The awkward thing about this site is that it asks for two kinds of chemistry at once. Part of it is a helical face with small and greasy residues, which rewards snug nonpolar packing. The rest is strand, with backbone groups that want hydrogen-bonding partners and basic side chains that want a negative charge nearby. A small binder has to serve both without spoiling its own fold.

The target is the DUF6318 domain-containing protein from Nocardioides, and the binder is a 63-residue minibinder built mostly from helices. Everything here, structures and binding effects alike, was computed from models, and none of it has been tested at the bench.

Target sequence: MIGDVSRTRAVLVALLLSTVGLAGCTDDDPEPAPPLPTTEAPTSPSATTAAPEDPEETVRAWVEARNAALQDGDMAAVRSLTSPTCRSCAGILDPIETVYKNGGHFETAGWTVQAANLKSQTDKSATVSTGLEFAEGRTVPEAGAKPVTYEAEKHIVVFKLRLTNDGWQVRFIGFVS

Starting binder: SNSRYEEIKEKMFRYLREELGLSEEKAKKVIKIYEDYFLEGDDPEYFYFNPQMLAIKVKIYSN

Backbone model:
């Protein structure tokens, strides 16, 4: 049965020693947002071809995409609205993926935007303040695990966004209260 | 101010110890991990106690 299929099996070269501890840690170097190019602010909105990317709509879509991910573990939509360098986003999203990878699930409506206000905007960045309601619910953290239950909460949550070629992305989420 | 930040960490510590039953050492570790995710440049303005998120994270990562 074994033809001498050339034993040119893929040579998996785990080449890299991940021993380069840069300065011990990377903790004091948060990934800064790229500095906005200040070459000539586009100060006039185009009346005809304006495609104003709405930071508040992006936040609402992000929250809805997170709620959807809670229901089935599909992270694609919420991550498409998320900067890959958003550490706080990872702190919020990674547990969802982990629960589903472990065979768990969520029983919650998730987050509801009760209010959203644009606080500032440049051509490349925006800050949106929200009042969010976190629904009560339960999380089964892995297959067969005892559920974790929680009550409803209300928080003031700030979203900071950056504009990319594909639209606005969330780059930071912070809890004010 | 630092007093708000410290008060929030004290509330987190009590919750982790008293409601979630963690040892002192594990509770301090969880707080450090939480800081790593949610402090922006060591700025505590956007750092607040989140019982739901803490409870879920503890159960996911405690084992």
């Amino acid at each position: 049965m074994i033809g001498d299929v050339s034993r040119t099996r893929a040579v998996l070269v785990a080449l890299l020693l991940s021993t380069v501890g840069l300065a011990g840690c990377t903790d004091d170097d948060p990934e800064p947002a790229p500095p906005l190019p200040t070459t000539e602010a586009p100060t006039s909105p185009s009346a005809t071809t304006a495609a104003p990317e709405d930071p508040e709509e992006t936040v609402r879509a992000w929250v809805e995409a997170r709620n959807a991910a809670l229901q089935d573990g599909d992270m694609a939509a919420v991550r498409s609205l998320t900067s890959p360098t958003c550490r706080s986003c990872a702190g919020i999203l990674d547990p969802i993926e982990t629960v589903y990878k472990n065979g768990g699930h969520f029983e919650t409506a998730g987050w509801t935007v009760q209010a959203a206000n644009l606080k500032s905007q440049t051509d490349k960045s925006a800050t949106v303040s929200t009042g969010l309601e976190f629904a009560e619910g339960r999380t089964v953290p892995e297959a067969g695990a005892k559920p974790v239950t929680y009550e409803a909460e209300k928080h003031i949550v700030v979203f900071k966004l950056r504009l990319t070629n594909d639209g606005w992305q969330v780059r930071f989420i912070g809890f004010v209260s | 101010s630092n007093s708000r930040y410290e008060e929030i960490k004290e509330k987190m510590f009590r919750y982790l110890r008293e409601e979630l039953g963690l040892s002192e050492e594990k509770a301090k570790k969880v707080i450090k991990i939480y800081e790593d995710y949610f402090l922006e440049g060591d700025d505590p303005e956007y750092f607040y106690f989140n019982p739901q998120m803490l409870a879920i994270k503890v159960k996911i990562y405690s084992n």

In the starting model, binder F38 sat in the greasy helical patch, against target S88, G91, I92 and F175. Further along, binder I60 covered P95, T98 and V99. Binder E40 formed salt bridges with target K160 and R171, while binder Y46 and F47 paired backbone to backbone with F175 on the target strand. Each trial below is compared with the parent, meaning the best design at that point.

The first trial paired two edits, F49R and P51R. In the parent, the loop residue F49 only grazed target H155, and P51, at the start of the third helix, packed against target E153. What the pair did to predicted binding was weaken it, and by a wide margin. The model gave no trustworthy placement for either arginine, so the contacts can't explain the drop. Swapping two nonpolar residues for two charged ones may have disturbed the loop itself, but the trial can't say which edit mattered more. The parent stayed as it was.

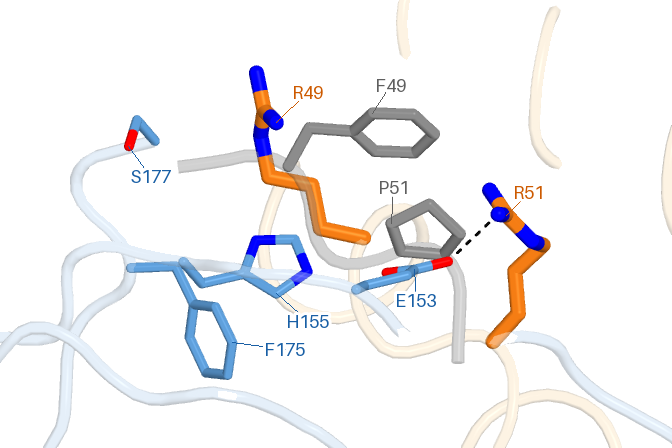
Close-up of F49R and P51R, with the old side chains in gray, the new ones in orange and target residues E153, H155, F175 and S177 in blue. The close-ups each come from a single predicted structure, whose polar contacts are dashed; the text counts only contacts that most of the models share.

Next came F49H alone, at the same loop position with its slight brush against H155. Basically, F49H pushed predicted binding sharply downward. Again the model didn't settle on a reliable pose. Since F49 had so little target contact to lose, a fair inference is that its greasy ring mattered more to the binder's own loop than to the target, and histidine is more polar. The parent was kept.

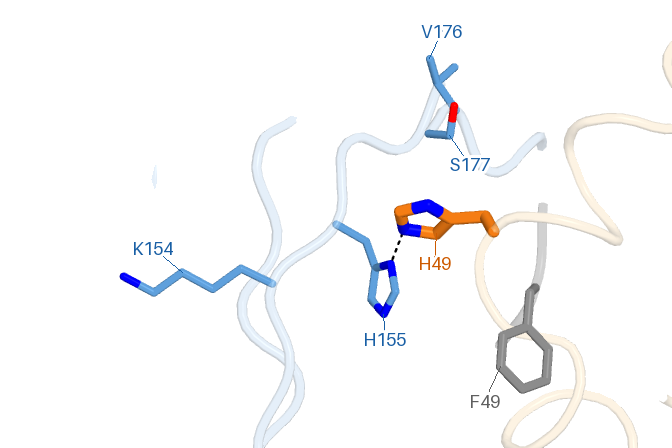
Close-up of F49H with target residues K154, H155, V176 and S177.

One position along, the edit was N50Y. The parent's N50 made only light contact with target F134, E153, H155 and F175. With N50Y introduced into the binder, binding to the target was predicted to weaken, plainly but not drastically. Y50 did pack on W111, F134 and F175, yet Q52 lost its packing on F134 and M53 lost its packing on F175. The bulky ring probably took space its neighbors had been using. It was not carried forward.

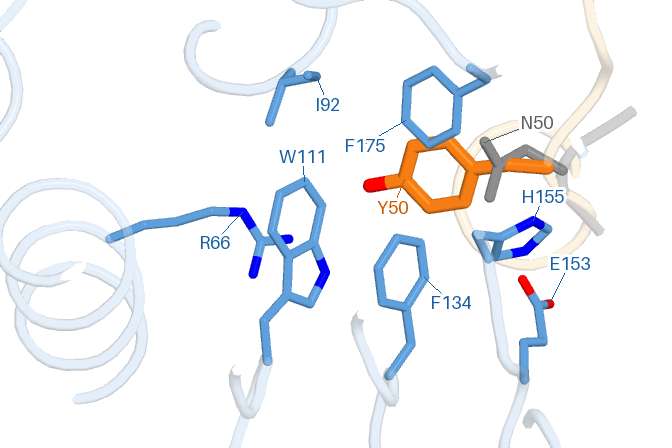
Close-up of N50Y with target residues R66, I92, W111, F134, E153, H155 and F175.

Then E40F and Q52Y were tried together. E40 held salt bridges to target K160 and R171 and packed on F172. Q52 packed on F134, Y150 and E153, used its side chain to hydrogen-bond the backbone of A135 and E151, and used its own backbone to bond E153. The predicted effect of the pair on binding was strongly detrimental, with no dependable pose for either new residue. Phenylalanine can't replace a negative charge facing two basic residues, which probably contributed, though the two edits weren't separated. The parent stood.

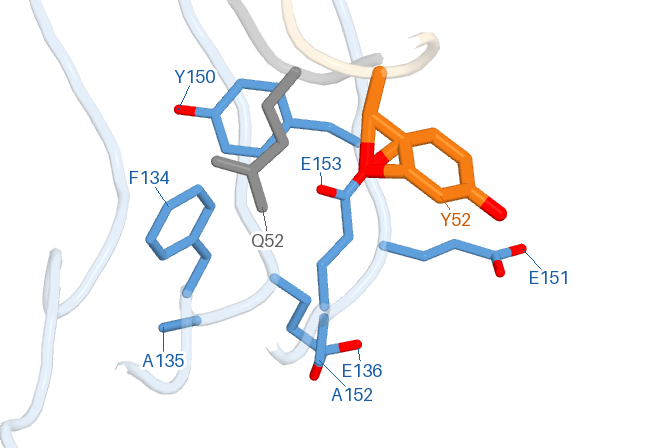
Close-up of Q52Y with target residues F134, A135, E136, Y150, E151, A152 and E153.

Y37D moved the question to the second helix. Y37 packed on target R87, A90 and G91 and paired backbone to backbone with S88. The Y37D mutation was predicted to spare affinity for the target, leaving it about where it was. That's odd on paper, because D37 kept only its packing on G91, while M53 lost F175 and I56 lost T139. The contacts don't account for the neutral result. With no gain to bank, the parent was left alone.

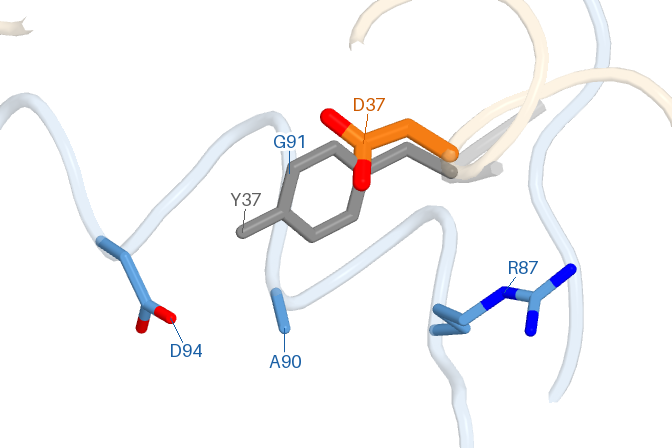
Close-up of Y37D with target residues R87, A90, G91 and D94.

E40K and A55T went in together next. E40 was again the residue bridging K160 and R171, and A55 in the third helix just touched target V148. What this pair did to predicted binding was weaken it heavily, and no convincing pose emerged. Putting a lysine where a glutamate had faced a lysine and an arginine swaps attraction for repulsion, a likely part of the trouble. The role of A55T couldn't be read from this trial. Neither edit was kept.

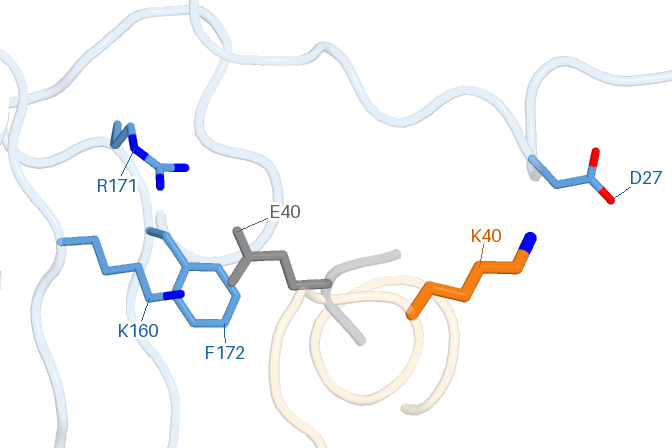
Close-up of E40K, the variant laid onto the earlier design's pose, with target residues D27, K160, R171 and F172.

F38S tested the aromatic residue in the helical patch, where F38 packed on S88, G91, I92 and F175. Basically, F38S pushed predicted binding a long way downward. S38 was left with a faint touch on F172. Elsewhere, Y37 lost its backbone pairing with S88, E40 its salt bridge with R171, and Y46 its backbone pairing with F175. Serine is probably too small and too polar to fill a greasy patch. The parent remained.

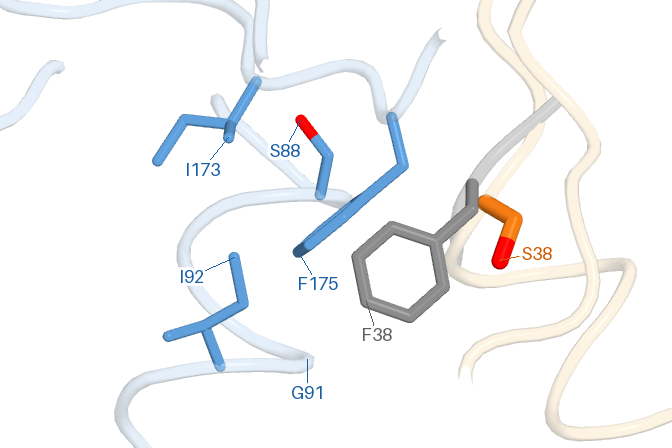
Close-up of F38S with target residues S88, G91, I92, I173 and F175.

M53L was a gentler swap in the third helix, one greasy side chain for another. M53 packed on target I92 and F175. With M53L introduced into the binder, binding to the target was predicted to improve, by a clear step. Curiously, L53 packed only on I92, so the contact list got shorter and doesn't explain the gain. All that can safely be said is that leucine kept the position nonpolar. M53L was carried forward into the new parent.

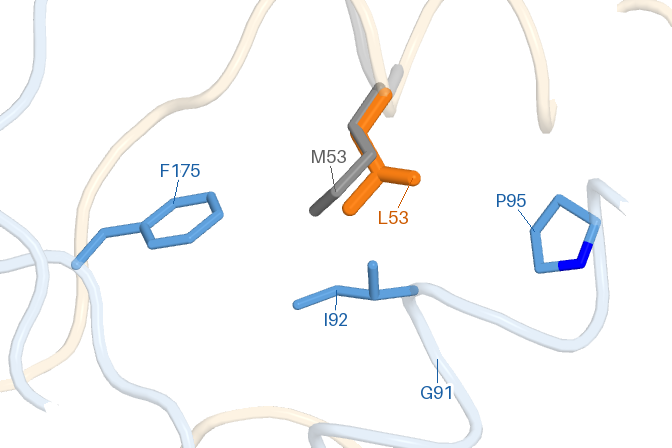
Close-up of M53L with target residues G91, I92, P95 and F175.

On that parent, I56L and K57A were tried as a pair. I56 packed on T139 and Y150. K57 packed on G91 and P95, and its side chain hydrogen-bonded the backbone of G91. The predicted effect of the pair on binding was detrimental, to a moderate degree. L56 turned to P95 and F106, and A57 held no steady contact. N50 swapped F175 for F134 and H155, and L53 picked up F175. Alanine can't make the hydrogen bond that lysine made, a plausible cost, but I56L could share the blame. The parent held.

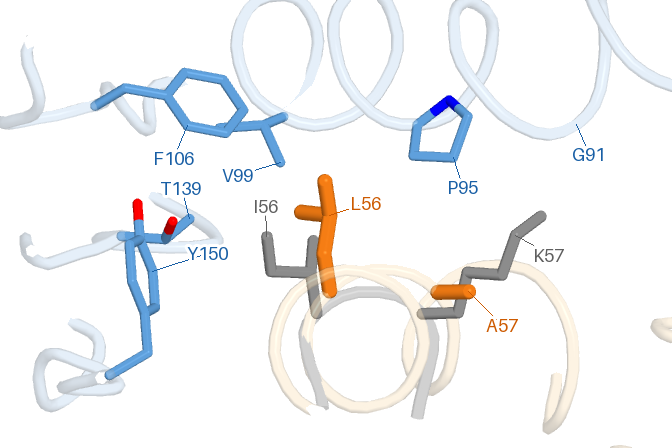
Close-up of I56L and K57A with target residues G91, P95, V99, F106, T139 and Y150.

F47V was next, in the loop beside the target strand. F47's side chain had little to do with the target beyond a light touch on F175. The F47V mutation was predicted to compromise affinity for the target severely, and the model offered no reliable pose. So little contact was at stake that the interface can't explain the loss. Valine is much smaller than phenylalanine, so the binder's own packing may have suffered. The parent didn't change.

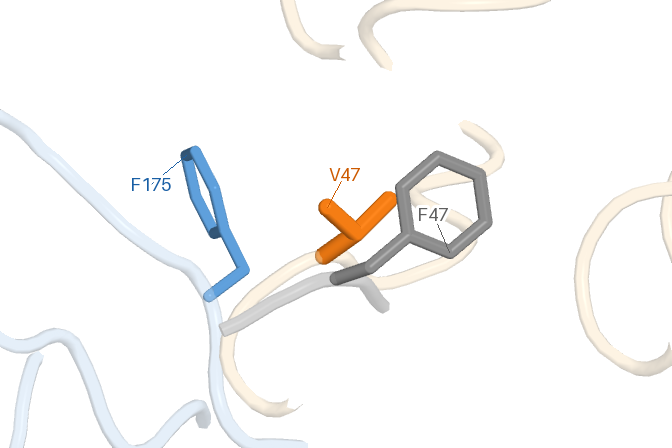
Close-up of F47V with target residue F175.

Y48S followed, one residue along. Y48 packed on F175, V176 and S177. What Y48S did to predicted binding was weaken it, by a plain margin. S48 kept F175 and S177 and gained a side-chain hydrogen bond to the backbone of S177, while N50 picked up H155 and L53 picked up F175. The packing on V176 was gone, though. Losing the broad aromatic surface probably cost more than the new bond returned. The parent was retained.

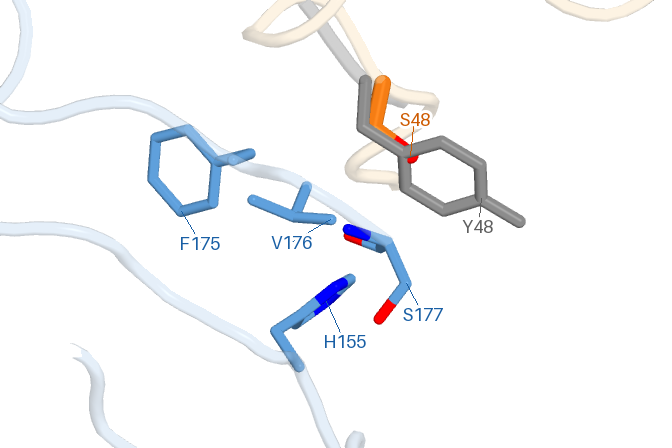
Close-up of Y48S with target residues H155, F175, V176 and S177.

I60L was about as conservative as edits get. I60, near the end of the third helix, packed on P95, T98 and V99. Basically, I60L pushed predicted binding downward, again by a plain margin. L60 touched exactly the same three residues, so the contact list offers no explanation. Leucine carries its branch in a different place from isoleucine, and perhaps the fit was poorer. I60 stayed in the parent.

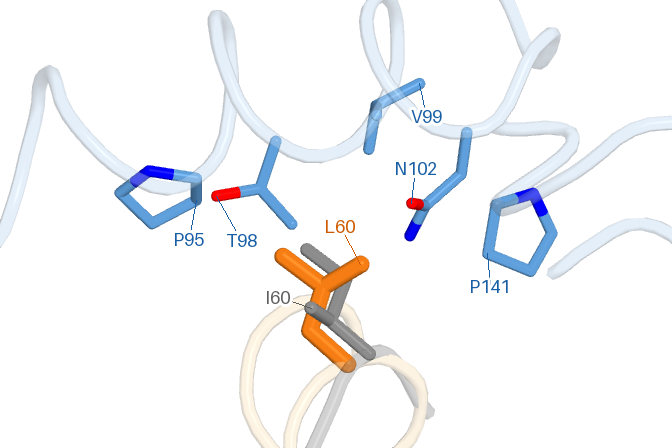
Close-up of I60L with target residues P95, T98, V99, N102 and P141.

F38L and E45Y came as a pair. In this parent F38 packed on S88 and I92, and the loop residue E45 barely met F175 and V176. With both introduced into the binder, binding to the target was predicted to weaken badly. Neither new side chain had a placement worth trusting. Leucine is greasy but lacks the flat ring of phenylalanine, which may have mattered. E45Y can't be ruled out as the cause. The parent went on unchanged.

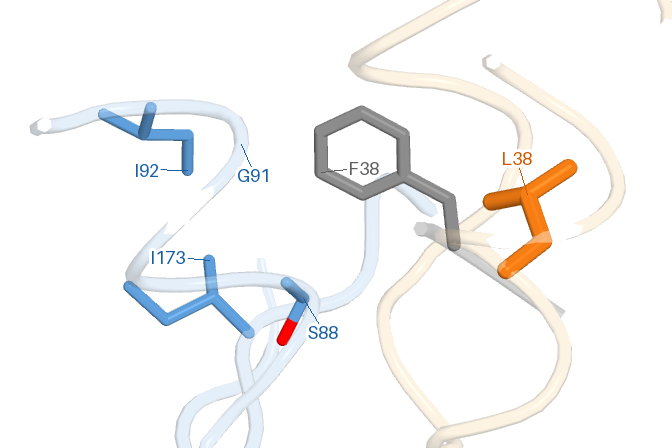
Close-up of F38L, the variant laid onto the earlier design's pose, with target residues S88, G91, I92 and I173.

Y48R returned to the tyrosine that packed on F175, V176 and S177. The predicted effect of Y48R on binding was strongly detrimental. R48 actually kept all three contacts and added a side-chain hydrogen bond to the backbone of V176. But R4 lost its own bond to that same backbone, E40 lost its salt bridge with R171, and L53 gained F175. The new arginine seems to have bought its bond at the expense of older ones. The parent was not replaced.

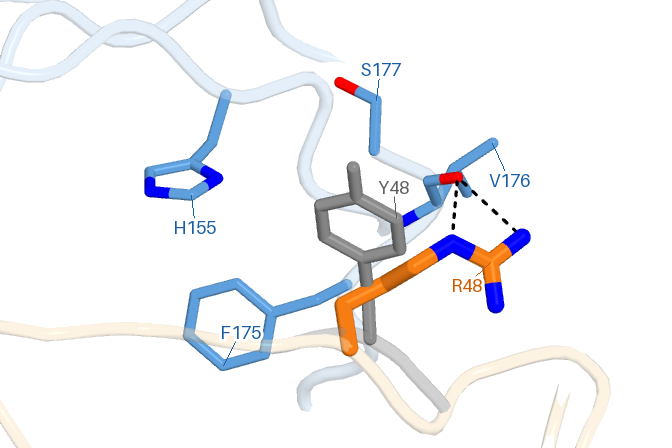
Close-up of Y48R with target residues H155, F175, V176 and S177.

N50P and A55T were then combined. N50 packed on F175, and A55 only just reached V148. The pair was predicted to boost affinity for the target, by a clear step. P50 packed on F134, H155 and F175, and L53 regained F175, while K59 lost P141. T55 touched V148 as lightly as alanine had. Proline's compact nonpolar surface likely suits those aromatic neighbors, but the two edits weren't tested apart. Both were carried forward, joining M53L in the parent.

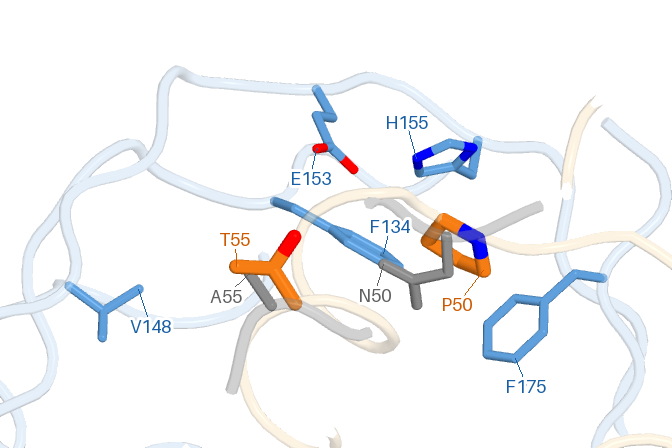
Close-up of N50P and A55T with target residues F134, V148, E153, H155 and F175.

K59I and I60V were tried on that parent. K59 packed on V148, and I60 on P95, T98 and V99. What the pair did to predicted binding was weaken it by a wide margin. I59 gained T139 and P141, but V60 kept only T98. E40 picked up contacts with R87, including a salt bridge, and Y48 gained H155. Meanwhile D36 lost its backbone hydrogen bond to R87, and F38 lost G91 and I92. That lost nonpolar packing probably hurt, whichever edit set it off. Neither was kept.

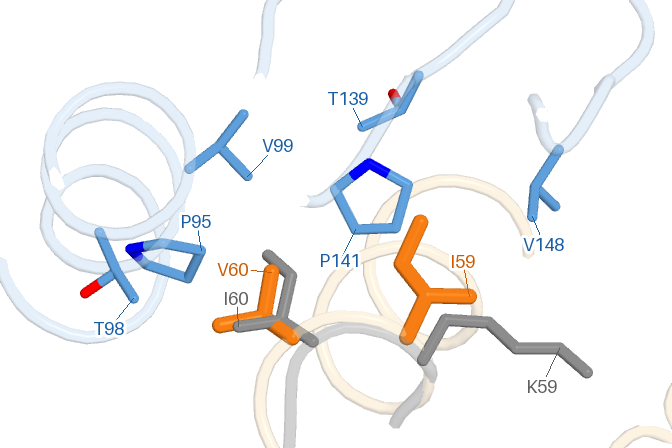
Close-up of I60V and K59I with target residues P95, T98, V99, T139, P141 and V148.

Y48S came back, this time with I60V. Y48 packed on F175, V176 and S177, and I60 on P95, T98 and V99. Basically, the pair pushed predicted binding nowhere. S48 paired backbone to backbone with F175 and packed on F175 and S177, while V60 kept T98 and V99. The binder also shifted on the target, and that new pose may have made up for the smaller side chains. With no improvement, the parent was kept.

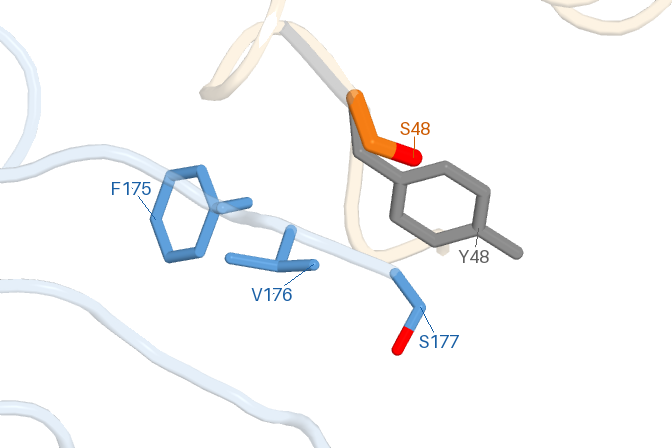
Close-up of Y48S, the old binder laid onto the new pose, with target residues F175, V176 and S177.

That leaves the best design as the start plus M53L, N50P and A55T, predicted to bind far better than the original, with a confidently modeled interface.

Final binder: SNSRYEEIKEKMFRYLREELGLSEEKAKKVIKIYEDYFLEGDDPEYFYFPPQLLTIKVKIYSN

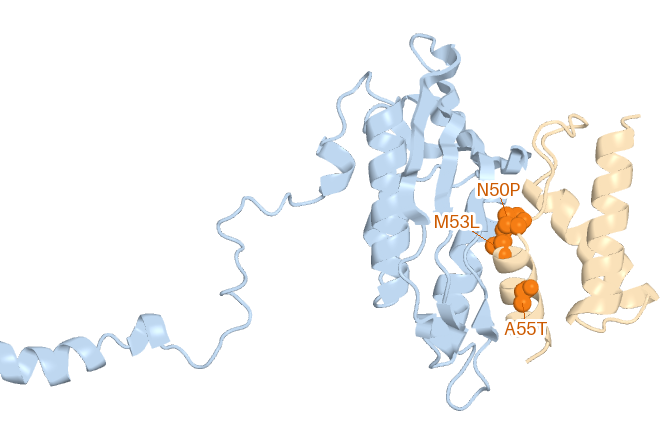
The whole final complex, target in pale blue and binder in pale orange, with the side chains that differ from the start shown as orange spheres.

So what does this target want from a binder? The predictions favor a large aromatic at 38 to fill the patch around S88, G91, I92 and F175. Serine there failed badly alone, and leucine failed alongside another edit. Position 53, next to that patch, favors leucine over methionine. At 60, isoleucine is the safest choice against P95, T98 and V99: leucine was worse alone, while valine came out neutral in one pair and far worse in another.

Facing K160 and R171, an acid at 40 looks valuable, though both replacements were tested only in pairs. Tyrosine at 48 suits F175, V176 and S177. Arginine was far worse there, and serine was worse alone but neutral once paired with I60V. Proline at 50 is favored in combination with threonine at 55, whereas a bulky tyrosine at 50 crowded its neighbors. The polar reach of Q52 and K57 to target backbone is worth preserving, though neither was tested alone.

Two cautions stand out. F47 and F49 barely touch the target, yet F47V and F49H were each predicted to be very costly, so few contacts doesn't mean free to change. And every trial that added an arginine or lysine, at 40, 48, or 49 with 51, came out far worse, so extra positive charge along this stretch is best avoided, with the caveat that only Y48R was tested by itself. Position 37, by contrast, looked tolerant, at least of aspartate.